Antibody Fv designs against the RRM domain of mouse Dead end protein homolog 1

The starting design is an antibody Fv that sits across a strand and neighbouring loops of the RRM domain of mouse Dead end protein homolog 1. All structures and binding outcomes here come from computation, not measurement.

Target sequence: CELTVDGLPLSLNRRALLLALQPFGPCLQETLLLPSPGSAPSQIALLKFSTHRAAAMAKKALVEGQSRLCGEQVAVEWLKP

Starting design: VH: QVQLVQSGAEVKKPGSSVKVSCKASGGSISKLVISWVRQAPGQGLEWMGWIYPKEGTTNYAQKFQGRVIITADESSNTAYMELNSLKSEDTAVYYCAKGAEEKTGGKTEHFYTAFGIWGQGTMVTVSS VL: DIVLTQTPLSLPVSLGDQASISCRSSQSLLEEFQNLFRHWYLQKPGQSPKLLIYKASERFSGVPDRFSGSGSGTDFTLKISRVEAEDLGVYFCSQVFSVESLTFGAGTKLELK

Co-folded model of the target and the binder:
Amino acid sequence: CELTVDGLPLSLNRRALLLALQPFGPCLQETLLLPSPGSAPSQIALLKFSTHRAAAMAKKALVEGQSRLCGEQVAVEWLKP
Amino acid sequence: QVQLVQSGAEVKKPGSSVKVSCKASGGSISKLVISWVRQAPGQGLEWMGWIYPKEGTTNYAQKFQGRVIITADESSNTAYMELNSLKSEDTAVYYCAKGAEEKTGGKTEHFYTAFGIWGQGTMVTVSS
Amino acid sequence: DIVLTQTPLSLPVSLGDQASISCRSSQSLLEEFQNLFRHWYLQKPGQSPKLLIYKASERFSGVPDRFSGSGSGTDFTLKISRVEAEDLGVYFCSQVFSVESLTFGAGTKLELK
Repeated sequence: CELTVDGLPLSLNRRALLLALQPFGPCLQETLLLPSPGSAPSQIALLKFSTHRAAAMAKKALVEGQSRLCGEQVAVEWLKP
Repeated sequence: QVQLVQSGAEVKKPGSSVKVSCKASGGSISKLVISWVRQAPGQGLEWMGWIYPKEGTTNYAQKFQGRVIITADESSNTAYMELNSLKSEDTAVYYCAKGAEEKTGGKTEHFYTAFGIWGQGTMVTVSS
Repeated sequence: DIVLTQTPLSLPVSLGDQASISCRSSQSLLEEFQNLFRHWYLQKPGQSPKLLIYKASERFSGVPDRFSGSGSGTDFTLKISRVEAEDLGVYFCSQVFSVESLTFGAGTKLELK
């Protein structure tokens, strides 16, 4: 029930991330921001959900651009399906 | 190659503030994540925070939240660390540092939390 | 608070000895990420720290191949296959736990017997 969201700008703080994920808030258990290397400094979010369904719904919403993350296109992957 | 040159040693009284500079050469400070790390005499290293001027972003270690201000001036290519309400336990060498870069196939990756380039250090002594 | 425990704190050696320094974290990241954020530095007297190993096992530019690193679970290790005089000094491990949390170990002084 865990996702990664990579390619996030360093200006995106935890509060802004939680607001973008608000529709899934009841099922979102943990968030962690880690450094991510690249051509420009960025960060990766680790997201833990209470259920696989909640994680799958969140992934779909993020991939389809239904949640706004500073208008940036991000890579969303299963960490623990 | 980027180089980081810091301002000179300072002696301060308790309760005052200090502002240490870190001038970059060989690259624009706007594109760098600059961290500040301190070391009390005979002690270990302690991360204080970082700045990424391109996005206008700072992050501070919780221990220093509220006492440290990290800024950058892109016109002078210089980062600054200001520490307020100084105490004797703030006596330390203060370093600025930038992350390691890895070049592969003509692309550069920035590992901004692995400190590959360090300034020479600035001794700040707090005594009454 | 997250702590990195370095052992030993003092490591007396003869030139040519093998040396091993370990670092243990009080918390771990997920296995997939932890080694990405584990680094080693050497500080010689009167000098700034210098990066030796990053990402647990990658040697930084100019670092001799007698230095190697590895990591597993909460532990990561720096090894020197044959200590030379230029290797003497204080070694620090570090680990990142988040964009707001970076911790150093207390240091290991590598010194002559």

Numbering runs sequentially along each chain, not by an antibody scheme. Heavy CDR2 surrounds target L10, and heavy CDR3 follows the target loop from P35 to S42. Light CDR3 lies against target L33 to P35, while light CDR1 covers a hydrophobic patch that includes target L34, I44, L46 and L79. Each trial mutates the best design so far, called the parent, and is compared with it.

Trial 1, heavy Y112->N + light F37->Y + light V99->L + light S101->N, leaves predicted affinity about level. Light Y37 adds a hydrogen bond to the target P35 backbone. However, the small, polar heavy N112 gives up the tyrosine's packing and hydrogen bond, light L99 loses the backbone pairing with target L33, and heavy H110 loses its bonds to target G38 and S39. Light 101 has no lasting contact either way. Gains and losses may cancel.

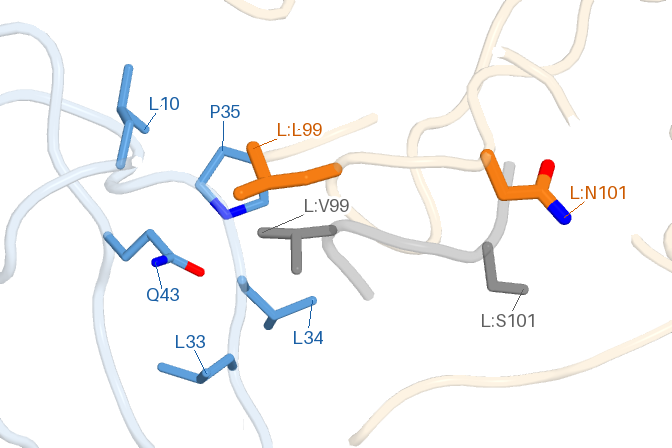
Light V99->L and S101->N with target L10, L33, L34, P35 and Q43; old side chains are gray, new ones orange and target residues blue. Each close-up shows one of several predicted models, with close polar atoms joined by dashes; the text follows the consensus of the predictions, so the two can differ.

Trial 2 makes heavy H110->Y + heavy F111->Y, and the predicted effect is neutral. Heavy Y110 keeps the backbone-to-backbone hydrogen bond with target G38 but drops the histidine's contacts with target S39, which therefore seem dispensable. Heavy Y111 rests on target P37 as the phenylalanine does.

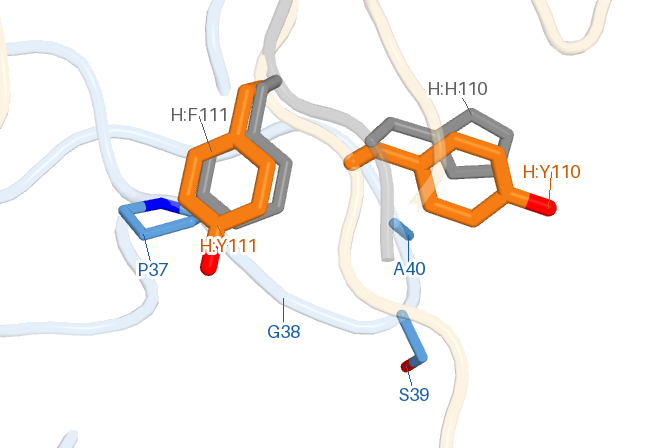
Heavy H110->Y and F111->Y beside target P37, G38, S39 and A40.

In trial 3, heavy Y52->Q + light L30->F is predicted to destabilize the complex. Heavy Y52 spans target L10 and P41, whereas glutamine reaches only L10. Nearby, heavy E55 loses its hydrogen bonds to the backbone of target L10 and S11. The bulkier light F30 touches target L32 instead of L79. Disruption around heavy CDR2 is a plausible cause, but either mutation could be responsible.

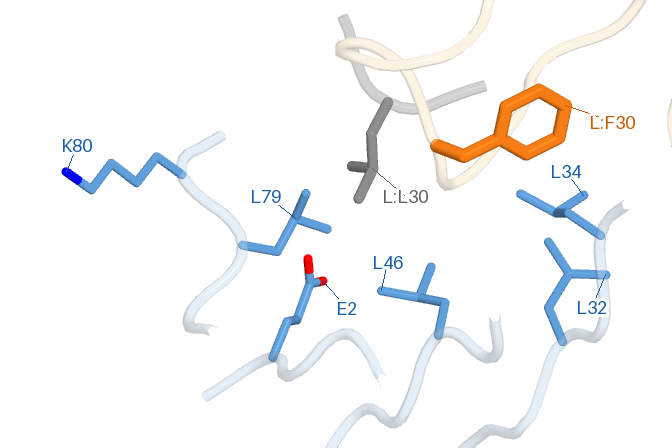
Light L30->F with target L32, L34, L46 and L79.

Trial 4, heavy Y112->Q + light L29->M, is predicted to leave binding much as it is. Heavy Q112 no longer packs against target L10 and P35, but it keeps P41 and hydrogen-bonds to the backbone of target S36 as well as S42. Polar contacts may thus compensate for the ring. Light M29 takes over the leucine's contact with target L34.

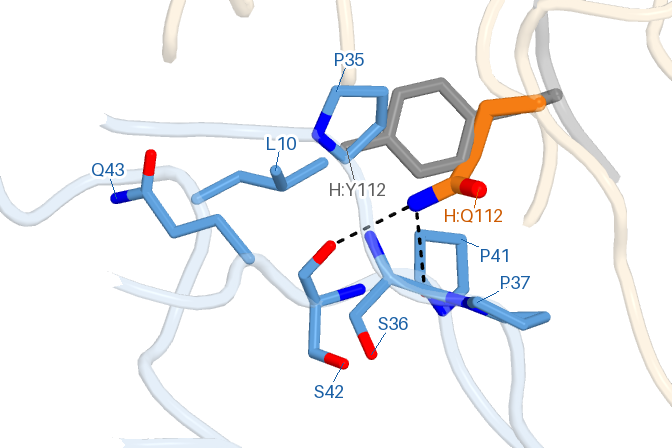
Heavy Y112->Q among target L10, P35, S36, P41 and S42.

With heavy Y52->M + light F97->W in trial 5, predicted affinity falls sharply. The model no longer places the Fv reliably, so there are no new contacts to explain the drop. In the parent, heavy Y52 bridges target L10 and P41, and light F97 only grazes target L32 and L34. Losing the flat tyrosine ring or accommodating a large tryptophan could each be costly.

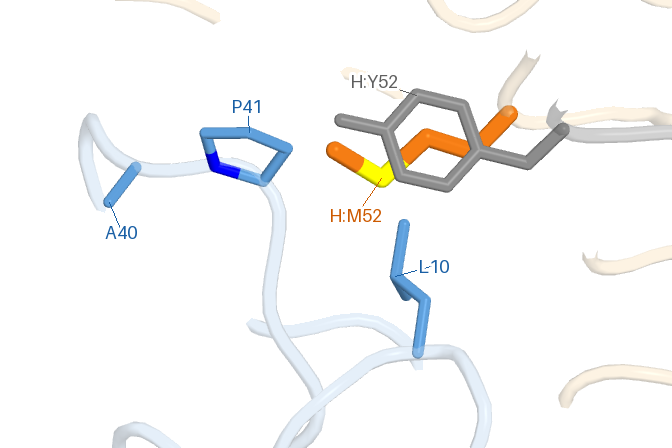
Heavy Y52->M near target L10, A40 and P41.

Trial 6 makes light F37->Y alone and is predicted to stabilize the complex. The ring still packs on target L34 and P35, and the added hydroxyl allows a hydrogen bond to the P35 backbone. That bond probably accounts for the gain, which comes even though light L29 loses contact with target L34. This design becomes the parent.

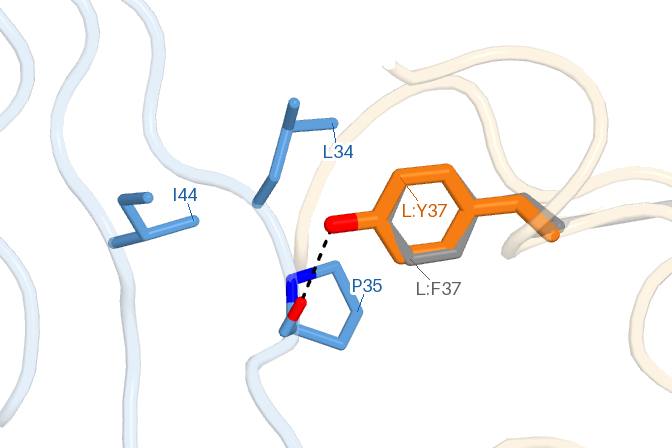
Light F37->Y with target L34, P35 and I44.

Trial 7, heavy E109->L + heavy H110->Y + light Y37->L + light S98->D, is predicted to diminish binding. Light L37 still touches target L34 and P35 but cannot make the tyrosine's hydrogen bond. Heavy Y110 again gives up target S39, heavy L109 keeps the contact with target G38, and light 98 stays peripheral. The missing bond at light 37 is the likeliest cause, though it is not isolated here.

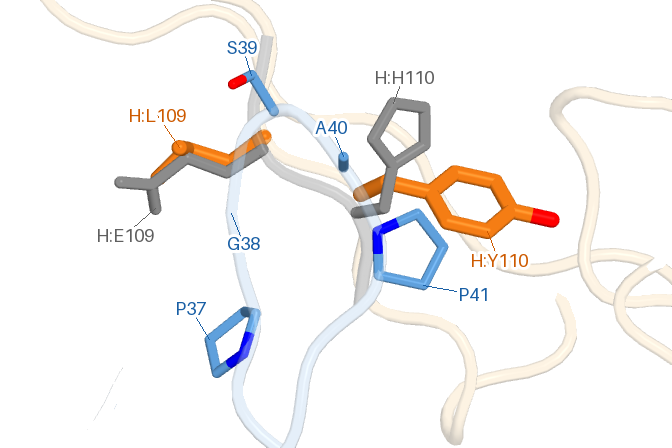
Heavy H110->Y and E109->L along target P37 to P41.

Predicted affinity holds steady in trial 8, heavy Y112->L + light L30->I. Heavy L112 covers target L10, P35 and P41 without the tyrosine's hydrogen bond to target S42, suggesting that aliphatic packing can suffice there. Light I30 adds target L46 to its contact with L79, while heavy T113 loses target P35 and light F33 loses target L34.

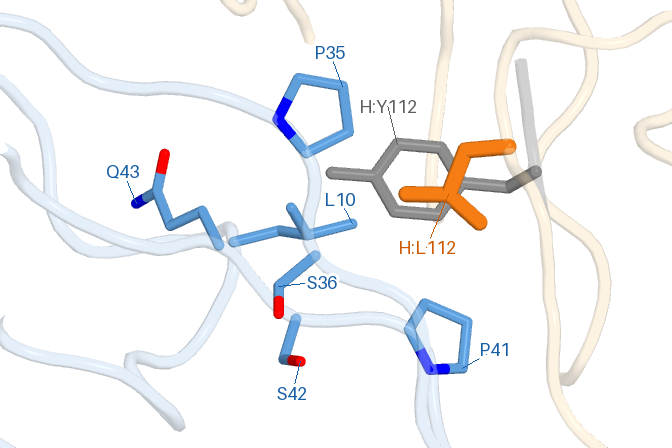
Heavy Y112->L among target L10, P35, P41 and S42.

For trial 9, heavy T57->S + light Y37->L, the predicted effect is negative. Heavy S57 touches target L10 and S11 just as the threonine does. Light L37 loses the hydrogen bond and most of its packing, now only brushing target P35, and light F33 loses target L79. As in trial 7, the evidence points toward the removal of light Y37.

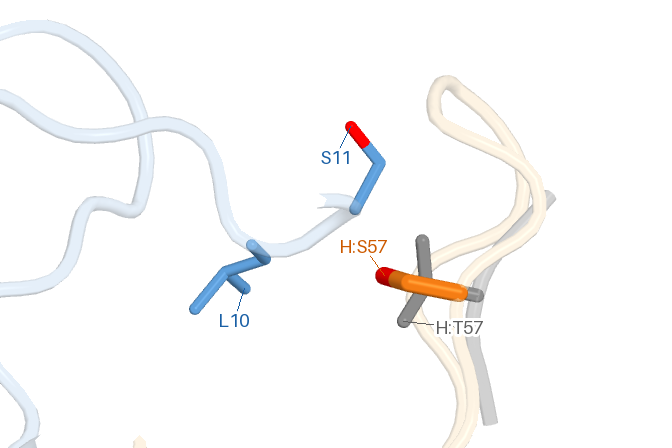
Heavy T57->S next to target L10 and S11.

Trial 10, heavy H110->I + light L30->P, is predicted to boost binding. Heavy I110 keeps the backbone bond with target G38 but sheds the histidine's other contacts. Light P30 packs on target L46 as well as L79, light L29 regains target L34, and light E32 gains a hydrogen bond to the target K80 backbone. Proline restricts backbone motion and may hold light CDR1 in a useful shape, although the two mutations cannot be separated. Both pass into the new parent.

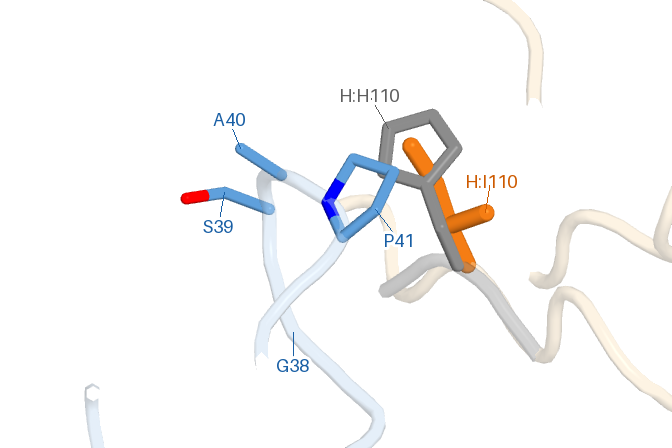
Heavy H110->I beside target G38, S39, A40 and P41.

In trial 11, heavy E109->N + light F97->V makes no clear difference to predicted affinity. Before and after, heavy 109 only skims the target loop around G38, and light 97 hardly meets target L32 and L34. Neither the charge nor the ring appears to contribute much.

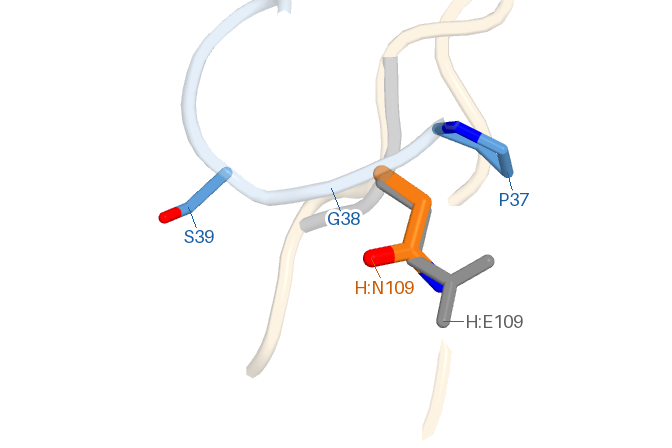
Heavy E109->N near target P37, G38 and S39.

Trial 12 tests light F97->E, with a neutral predicted effect. Glutamate is as marginal to target L32 and L34 as phenylalanine. Tolerance of both valine and a charged residue suggests that this position supplies little binding, though it does not show that the tryptophan of trial 5 fits.

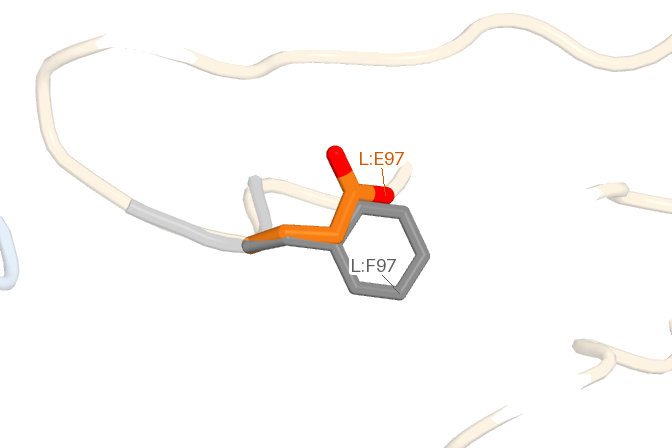
Light F97->E, with no target residue close enough to be drawn.

Heavy F111->Y, in trial 13, is predicted neither to boost nor to diminish binding. Either ring packs on target P37, a common pairing of aromatic and proline side chains, and the hydroxyl finds no hydrogen-bond partner on the target.

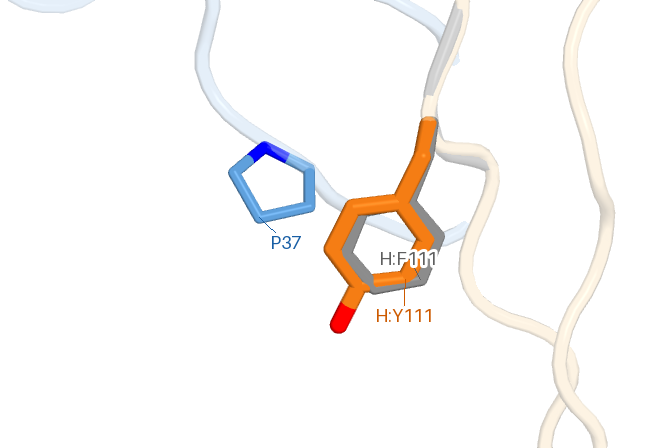
Heavy F111->Y against target P37.

Trial 14 makes heavy T57->S, and predicted affinity stays about the same. Serine keeps the packing on target L10 and S11, though it lacks the hydrogen bond that threonine makes to the S11 backbone in this parent. This tolerance strengthens the inference that light Y37->L causes the drop in trial 9.

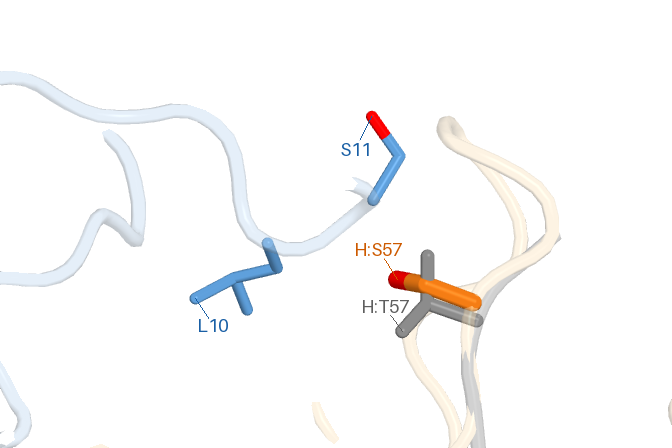
Heavy T57->S with target L10 and S11.

With heavy E109->R + heavy Y112->I + light E32->S + light F33->I in trial 15, predicted affinity rises. Heavy I112 preserves the packing on target L10, P35 and P41 without the bond to target S42, and heavy R109 remains peripheral. Light S32 keeps the backbone hydrogen bond to target K80 and also packs against it. Light I33 retains only target L46 from the phenylalanine's broad patch. Elsewhere, heavy E55 gains a hydrogen bond to the target S11 side chain, heavy I110 reaches target A40, and heavy T113 leaves target P35.

Smaller side chains may let the loops settle more closely, but these mixed changes single out no one mutation. All four carry forward in the new parent.

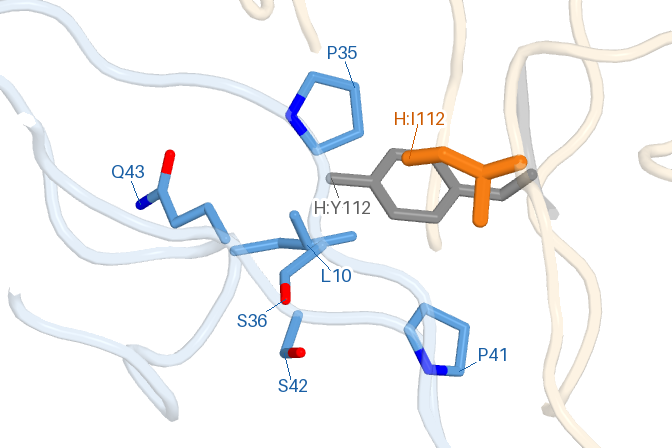
Heavy Y112->I among target L10, P35, P41 and S42.

The predicted effect of trial 16, light V99->I, is neutral. Isoleucine, beta-branched like valine, preserves the backbone pairing with target L33 and the packing on target L33 and P35. Losing contact with target L34 has no evident cost.

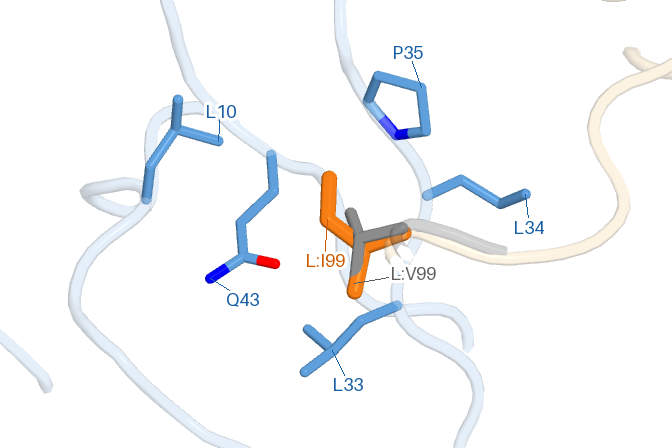
Light V99->I alongside target L33, L34 and P35.

Trial 17 makes heavy F111->Y in the current parent and leaves predicted affinity essentially unchanged. Even with isoleucines now on both sides, the ring meets only target P37, and the hydroxyl adds no contact.

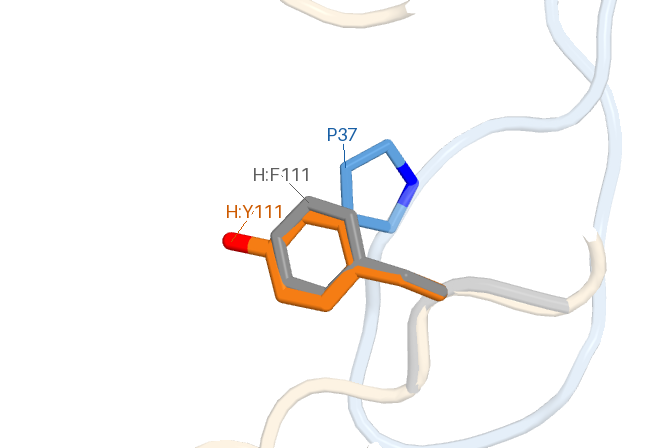
Heavy F111->Y beside target P37.

Trial 18, heavy E55->D + heavy I110->S + light Y37->F + light V99->L, is predicted to destabilize the complex. Heavy D55, one carbon shorter than glutamate, loses the hydrogen bonds to target L10 and S11. Heavy S110 keeps the bond to target G38 but not the packing on A40 and P41. Light F37 lacks the bond to target P35, and light L99 again loses the backbone pairing with target L33. Only the change at light 37 has been isolated, in reverse in trial 6, so the cost of the others is uncertain.

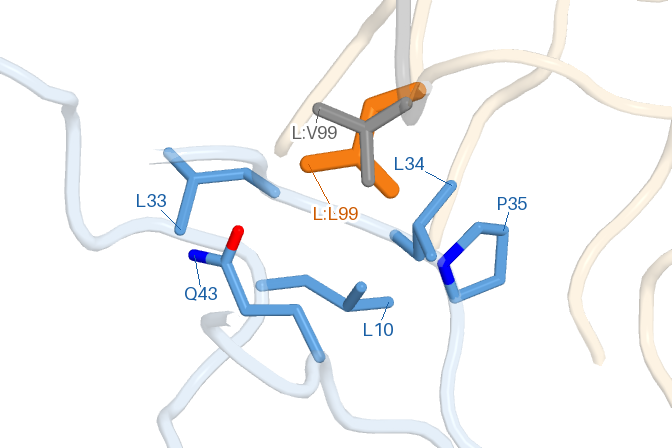
Light V99->L with target L10, L33, L34, P35 and Q43.

The best design is the one from trial 15, with a confidently modelled interface and predicted affinity far above the start. It carries heavy E109->R + heavy H110->I + heavy Y112->I + light L30->P + light E32->S + light F33->I + light F37->Y.

Final design: VH: QVQLVQSGAEVKKPGSSVKVSCKASGGSISKLVISWVRQAPGQGLEWMGWIYPKEGTTNYAQKFQGRVIITADESSNTAYMELNSLKSEDTAVYYCAKGAEEKTGGKTRIFITAFGIWGQGTMVTVSS VL: DIVLTQTPLSLPVSLGDQASISCRSSQSLPESIQNLYRHWYLQKPGQSPKLLIYKASERFSGVPDRFSGSGSGTDFTLKISRVEAEDLGVYFCSQVFSVESLTFGAGTKLELK

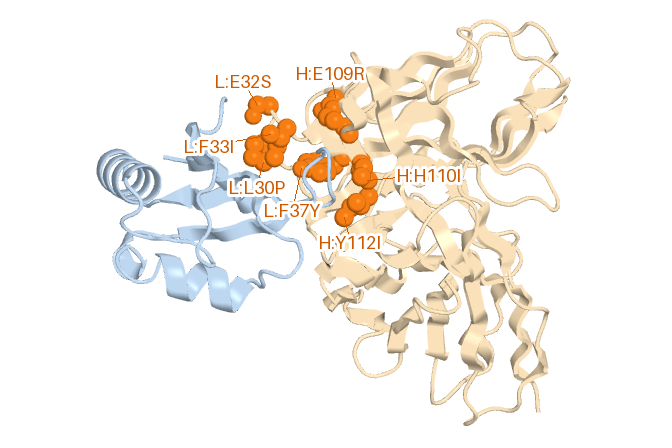
The whole final complex, with the target pale blue, the binder pale orange and side chains that differ from the start as orange spheres.

Against this target, the predictions favor hydrophobic packing on its leucines and prolines, combined with hydrogen bonds to its exposed backbone. The clearest preference is tyrosine at light 37, which covers target L34 and P35 and bonds to the P35 backbone. Around target L10, S11 and P41, the favored design keeps the aromatic heavy W50 and Y52 and the long reach of heavy E55. Valine or isoleucine at light 99 maintains the pairing with target L33.

In heavy CDR3, the backbone at 110 holds target G38, either phenylalanine or tyrosine at 111 covers target P37, and 112 accepts aliphatic or polar residues. Isoleucines at heavy 110 and 112 are favored along with light P30, S32 and I33, which face target L46, L79 and K80, although none is tested alone. Heavy 109 and light 97 appear to offer little, and heavy 57 accepts serine.

The predictions argue most firmly against leucine or phenylalanine at light 37. On evidence from combined mutations only, they also discourage replacing heavy Y52, shortening heavy E55, placing bulky rings at light 30 or 97, and using leucine at light 99.